# Fitting a nanobody to holo-[acyl-carrier-protein] synthase

How can one binder cover exposed hydrocarbon while also satisfying an amide, an acid and a base? This site on Sulfoacidibacillus holo-[acyl-carrier-protein] synthase mixes all four. The binder is a nanobody, and each chain is numbered sequentially, without an antibody scheme. Nothing here is measured: all structures and effects on binding are computed.

Target: MVQGVDIVEIARIARLAQRSRFLKRIYTVQELALIEGVNAARRAEILAGRFAAKEAVMKAFGSLLLNFPSNAKRQLAAVDHKARSMGVSFHEIETLSHLSGAPLLRLHGEAEQIARHYKLSRFSVSLSHTREVAIAFVILS

Starting nanobody: QVQLVETGGGLVQPGGSLRLSCTASGFTLSKALTTWYRQAPGKQRELVAVISKRGGYTNYTDSVRGRFTISRDNTKNMVYLQMNSLKPEDTAVYYCNVGLLDSWGQGTQVTVSS

Backbone model:
């Protein structure tokens, strides 16, 4: 079992999301379908939460490298973006919505292969926000 | 229980057209996005097209863009995939799915051969 958490400024994501290249690079087509017709504030919250979830999974993958023997303090400083060097892209980490409103985390491509290698088969995500920040917490087990 | 039914598949010549239909029992399709997937023999299931719950956003995988059109008729609880200019590589079983259901219908076979 591994965990990851990330906090994202909603205003930062709102500014970046004005660019269609940013949206296409970061979000899946199914994630983009979720924001059709929502007001600007809600759109920013949804996009920021999904961005935080992608980052939280990246951090959780970085933590998998800490299962080797050594001093954890130095390794933690190097680990937080290691998943990007493993070839994982943001499109491979997808957060959709169950009909109940609960977020559903899916992994694809290289992210899915990493999870399979470490025998992780259950992916949980929890999202929350204030007016200013979105947070995502993920458990891979 | 949500049950998805795909219809409209068949055998067609290259360059031909088919219209697939997706309906659901136990669920109103306008409450969620709908995605068409396809699976060719020996391949993984792949996304083909997506439509938002209100229909204002559509998108497609690159290999079908410009040839396939996803649409919805919420008064009939239907989602459609119009497939034009069909090619042999479009041969697959086609599935619809609503949001993130882990259950799948039987699908509808599309075969494009000369």
């Amino acid at each position: 079992m591994v965990q990851g958490v990330d906090i994202v400024e909603i205003a930062r994501i709102a500014r970046l999301a004005q660019r269609s290249r940013f949206l296409k690079r970061i979000y899946t087509v199914q994630e983009l379908a979720l924001i059709e017709g929502v007001n600007a504030a809600r759109r920013a919250e949804i996009l920021a939460g999904r961005f935080a979830a992608k980052e939280a999974v990246m951090k959780a993958f970085g933590s998998l490298l800490l299962n080797f023997p050594s001093n954890a303090k130095r390794q933690l400083a190097a680990v937080d973006h290691k998943a990007r060097s493993m070839g994982v892209s943001f499109h491979e980490i997808e957060t959709l919505s169950h009909l109940s409103g609960a977020p559903l985390l899916r992994l694809h491509g290289e992210a899915e292969q990493i999870a399979r290698h470490y025998k992780l088969s259950r992916f949980s995500v929890s999202l929350s926000h204030t007016r200013e920040v979105a947070i995502a917490f993920v458990i891979l087990s | 229980q949500v049950q998805l039914v795909e219809t409209g598949g068949g055998l067609v010549q290259p360059g031909g057209s088919l219209r697939l239909s997706c309906t659901a029992s136990g669920f109103t399709l306008s409450k969620a996005l709908t995605t068409w997937y396809r699976q060719a023999p020996g391949k993984q299931r792949e996304l083909v097209a997506v439509i938002s719950k209100r229909g204002g956003y559509t998108n497609y995988t690159d290999s079908v863009r410009g040839r396939f059109t996803i649409s919805r008729d919420n008064t009939k609880n239907m989602v459609y995939l119009q497939m034009n200019s069909l090619k042999p590589e479009d041969t697959a079983v086609y599935y619809c799915n609503v949001g993130l259901l882990d259950s799948w219908g039987q699908g509808t076979q599309v075969t494009v051969s000369s």

The target presents a helical patch (V29, Q30, L32, A33, L34) with E36 in the adjoining loop, and a strand region (L96, S97, H98, L104, R106) with L99 in a loop. Each variant is built on and compared with the template, the best design so far.

## The helical patch and its edges

What does V50I/R54Q/D102E do to the starting nanobody?

Prediction: It binds far worse. In the template, binder V50 packs against target V29, binder R54 hydrogen-bonds to the backbone of target E36 and G37, and binder D102 forms a salt bridge with target R106. The variant has no reliable pose, and no single edit can be blamed.

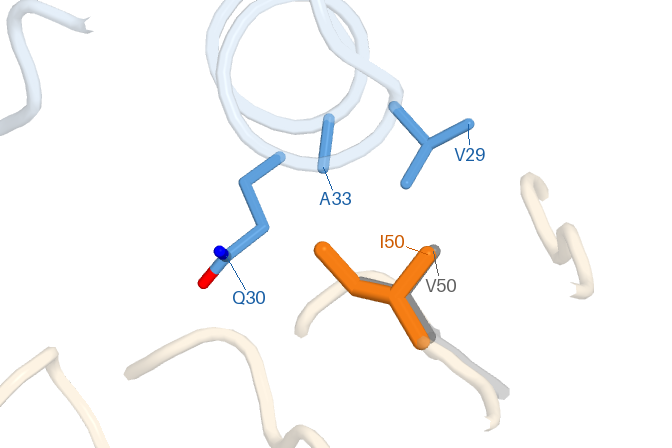
V50I near target V29, Q30 and A33, with the old side chain gray, the new one orange and target residues blue. Throughout, dashed lines are the polar contacts of just the one model drawn; the text counts only contacts that most of the models share.

How does V50L, in CDR2, fare?

Prediction: Affinity is much lower, and the model cannot place the binder with confidence. Leucine is hydrophobic like valine but longer and differently branched, so the fit against target V29 probably depends on shape.

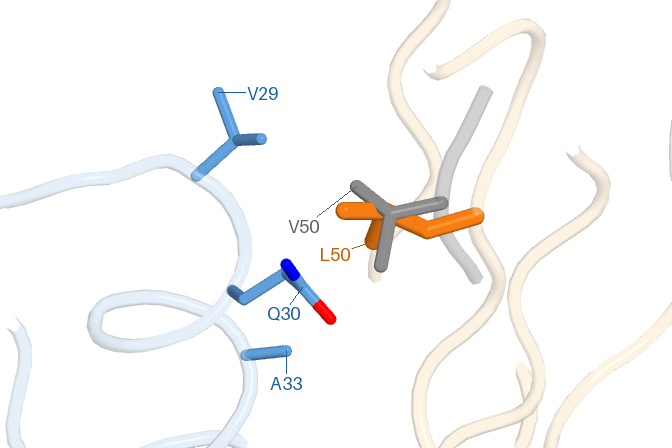
V50L near target V29, Q30 and A33.

What follows from L33I/T34V/L101S, spanning CDR1 and CDR3?

Prediction: The variant binds better and becomes the template. Binder I33 keeps leucine's packing on target A33 and L34 and adds Q30. Binder position 34 has no steady contact before or after, S101 newly grazes target R106, and binder D102 loses its salt bridge. Broader packing at 33 may help, but that edit is not isolated.

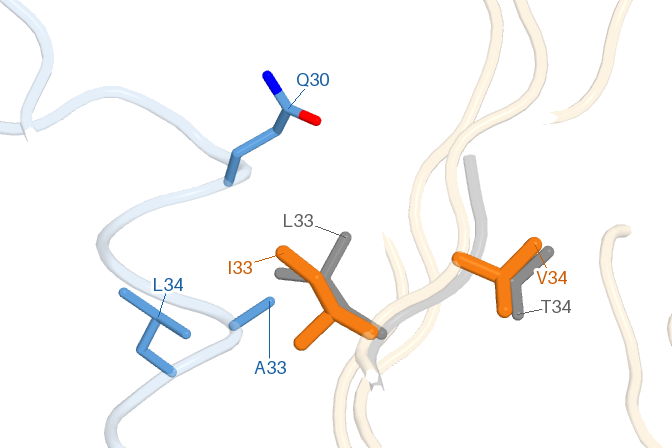
L33I/T34V with target Q30, A33 and L34.

What happens with R54T in CDR2?

Prediction: Affinity is higher, and the edit is kept. In this template, binder R54 only brushes target E36 and G37, whereas T54 hydrogen-bonds to E36. A short, well-placed hydroxyl seems to serve this loop better than a long, flexible cation.

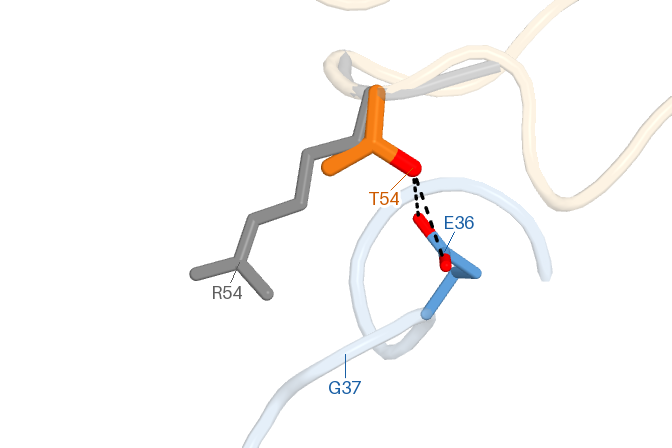
R54T beside target E36 and G37.

## CDR2 along the helix

What is the effect of Y57K?

Prediction: The variant binds much worse. Binder Y57 lies across target L32, A33 and E36, while lysine packs only on E36. Its positive charge apparently cannot make up for the lost hydrophobic coverage.

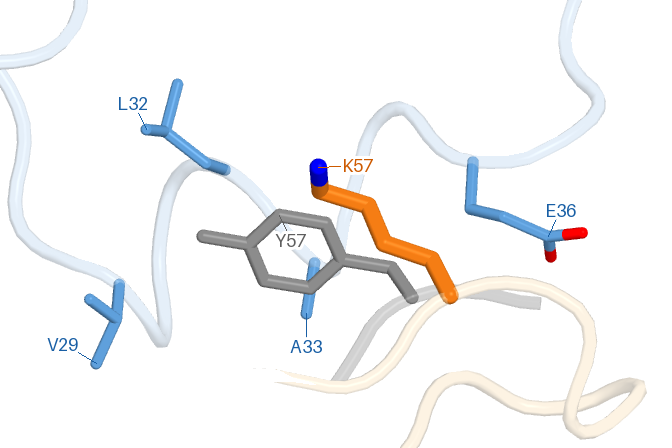
Y57K with target V29, L32, A33 and E36.

And Y57R?

Prediction: Affinity is again far lower. Arginine reaches target L32 and E36 but, like lysine, misses A33. Both results suggest that this surface suits a broad aromatic ring.

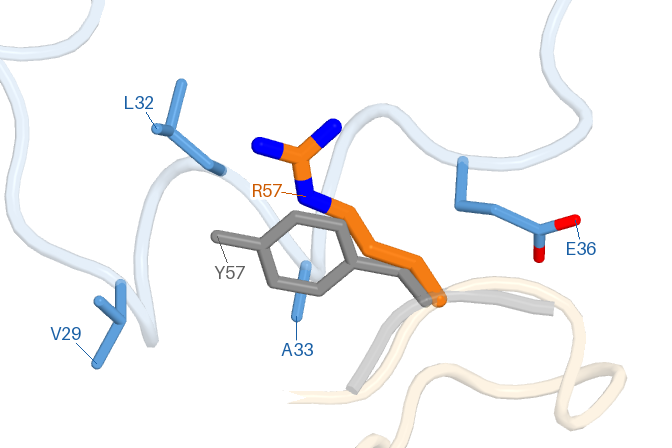
Y57R with target V29, L32, A33 and E36.

How does S52L/Y57N compare with the template?

Prediction: It binds far worse, with no dependable pose. Binder S52 packs on target A33 and E36 and hydrogen-bonds to E36. Leucine lacks its hydroxyl and asparagine lacks the ring of Y57, so either edit could be responsible.

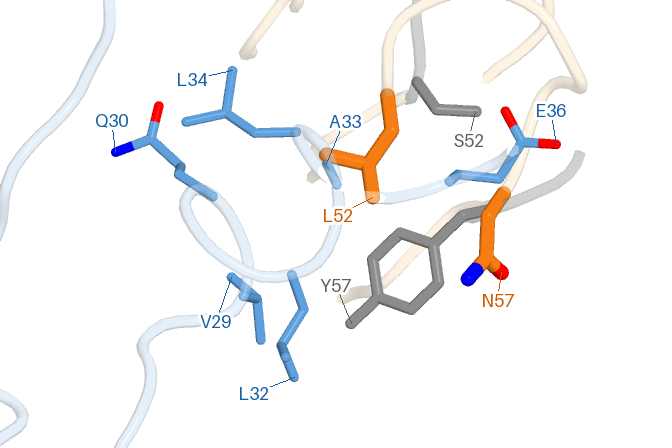
S52L/Y57N laid onto the template's pose, with target V29, Q30, L32, A33, L34 and E36.

## CDR3 and the strands

What does L100D/D102Y do in CDR3?

Prediction: Affinity is higher, making this the new template. Binder L100, which by now packs on target H98, gives way to an aspartate that only skims target H98, L99 and L104. Neither residue at binder position 102 makes steady contact. These contacts do not explain the gain.

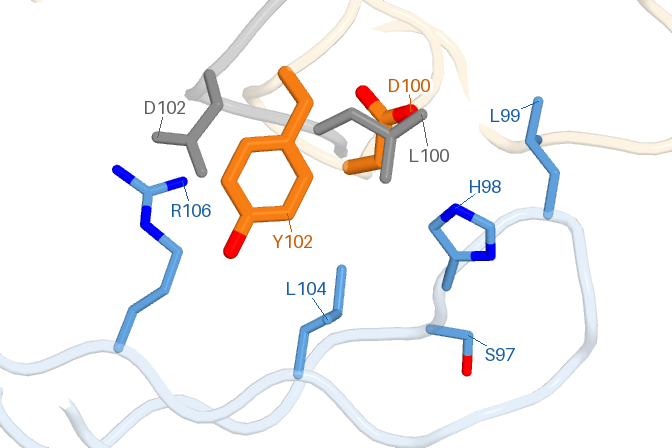
L100D/D102Y near target S97, H98, L99, L104 and R106.

How does I33N/S101D turn out?

Prediction: It binds worse. Binder S101 hydrogen-bonds to target R106 in this template, and aspartate turns that into a salt bridge. However, binder N33 keeps only target A33, losing Q30 and L34, and binder S52 stops packing on A33. The lost packing may outweigh the new charge pair.

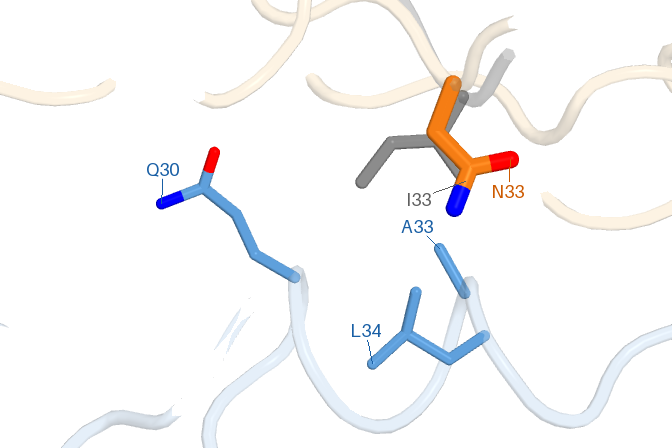
I33N with target Q30, A33 and L34.

What about V50Q/V98H/S101N?

Prediction: Affinity is far lower, and no convincing pose emerges. Polar side chains replace binder V50, which packs on target V29 and Q30, and binder V98, which packs on target L99. The S101 hydroxyl that bonds to target R106 goes too, leaving the cause unresolved.

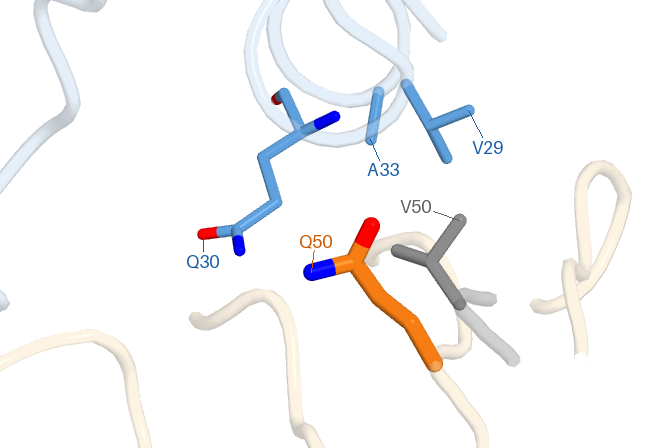
V50Q near target V29, Q30 and A33.

## CDR1 and CDR2 around the helix

What comes of V50H/G56Y/N59I, all in CDR2?

Prediction: The variant binds much worse and cannot be placed reliably. In the template, binder V50 and N59 both rest on target V29, and binder G56 lightly touches target E36. Rings at 50 and 56 could crowd the interface, though the three effects cannot be separated.

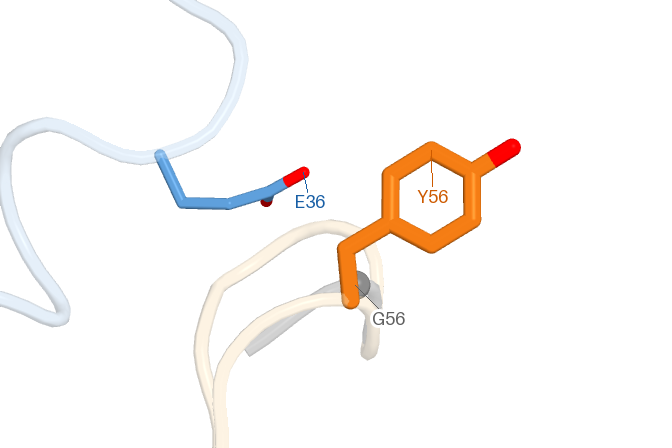
G56Y laid onto the template's pose, beside target E36.

What does I33N do alone?

Prediction: Affinity is lower. Binder N33 packs on target A33 and hydrogen-bonds to its backbone, but loses Q30 and L34, while binder S52 again loses A33. This edit therefore costs predicted affinity without S101D, probably because the hydrogen bond is a poor trade for isoleucine's packing.

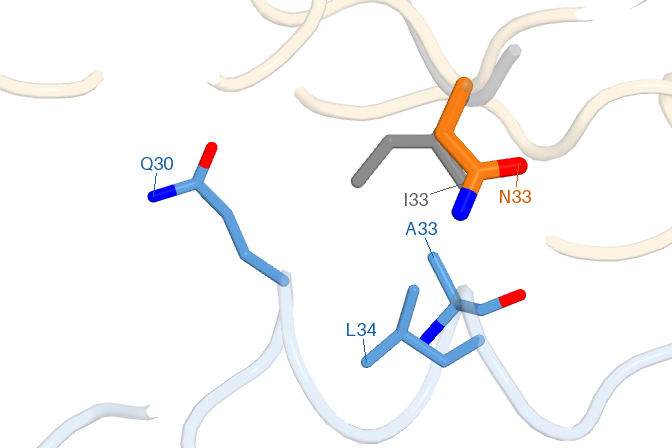
I33N with target Q30, A33 and L34.

Where does S52R/S101N lead?

Prediction: It binds far worse, without a trustworthy pose. Both edits replace serines that hydrogen-bond to the target, S52 to E36 and S101 to R106. Arginine could complement E36 in charge but may be too bulky here. Neither edit is tested alone.

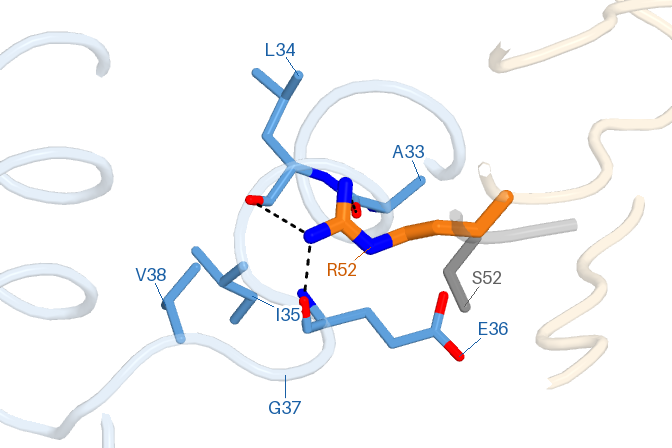
S52R near target A33, L34, I35, E36, G37 and V38.

## Both sides of the site

How does I33Q/Y57D/G99A fare?

Prediction: Affinity is much lower, and the pose is uncertain. The variant gives up binder I33 and Y57, which flank target A33, and may bring an acid near target E36. It also adds a methyl at binder G99, which grazes target L96 and S97. Any of these could contribute.

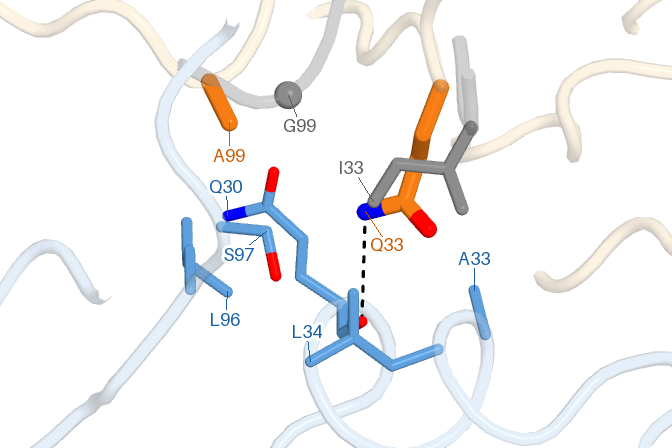
I33Q/G99A with target Q30, A33, L34, L96 and S97.

What is the outcome of I33S/S52V?

Prediction: The variant binds far worse, and the model settles on no firm pose. Serine offers little of binder I33's packing surface, while valine cannot make binder S52's hydrogen bond to target E36. Plausibly, each position gets the chemistry that suits the other.

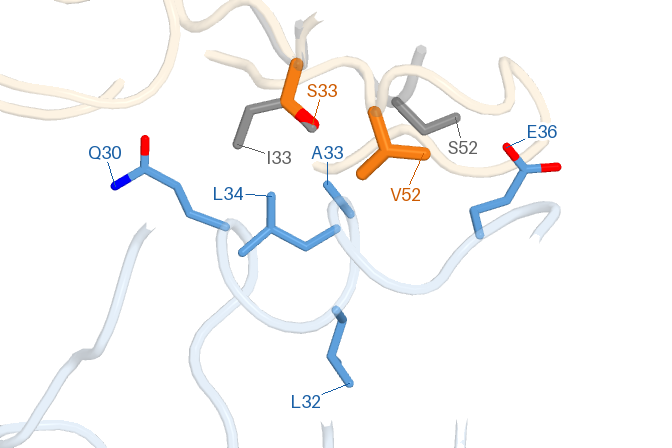
I33S/S52V laid onto the template's pose, with target Q30, L32, A33, L34 and E36.

What does the charge reversal D100R do?

Prediction: Affinity is lower. Binder R100 packs on target L99, where aspartate makes only glancing contacts, so closer contact is no guarantee of improvement. A positive charge may be unwelcome near target R106, but the contacts do not establish this.

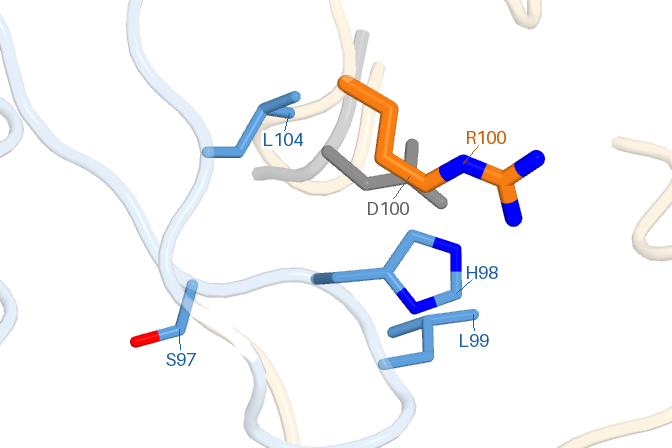
D100R near target S97, H98, L99 and L104.

What happens with T35N/V50S?

Prediction: It binds much worse, with no credible pose. Binder T35 packs on and hydrogen-bonds to target Q30, and binder V50 covers target V29 and Q30. Losing both branched side chains probably loosens this cluster, though their separate effects are unknown.

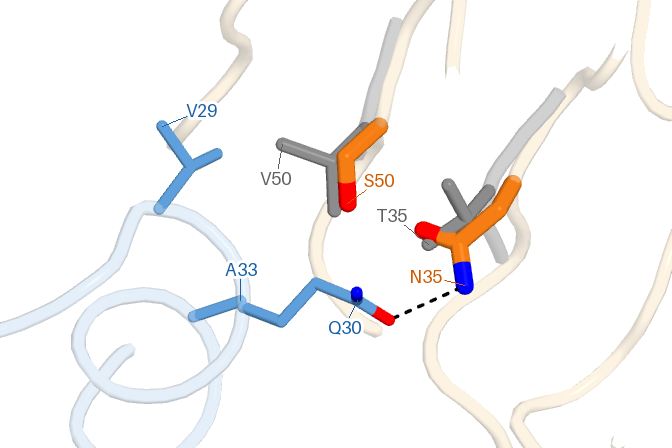
T35N/V50S with target V29, Q30 and A33.

## What this target wants

The best design carries L33I/T34V/R54T/L100D/L101S/D102Y. It is predicted to bind far better than the starting nanobody, with a confidently modelled interface.

Final nanobody: QVQLVETGGGLVQPGGSLRLSCTASGFTLSKAIVTWYRQAPGKQRELVAVISKTGGYTNYTDSVRGRFTISRDNTKNMVYLQMNSLKPEDTAVYYCNVGDSYSWGQGTQVTVSS

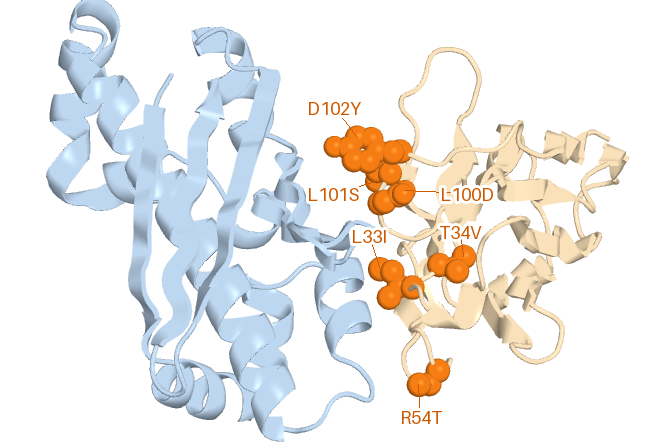
The final complex, with the target pale blue, the binder pale orange and side chains that differ from the start as orange spheres.

On the helix, the predictions favor shape-matched packing: binder I33 over target Q30, A33 and L34, aromatic binder Y57 over target L32, A33 and E36, and compact binder V50 against target V29 and Q30. Binder L47 and N59 also cover target V29. Every variant that replaces V50 is predicted to bind far worse, although only leucine is tested alone.

For the polar groups, the favored design uses neutral hydroxyls: binder T35 and Y37 bond to target Q30, binder S52 and T54 to target E36, and binder S101 to target R106. Hydrophobic binder V2, F27 and V98 gather around target L99.

The predictions argue against leucine at binder position 50, asparagine at 33, lysine or arginine at 57, and arginine in place of D100. They also discourage trading helix packing for a new hydrogen bond or salt bridge.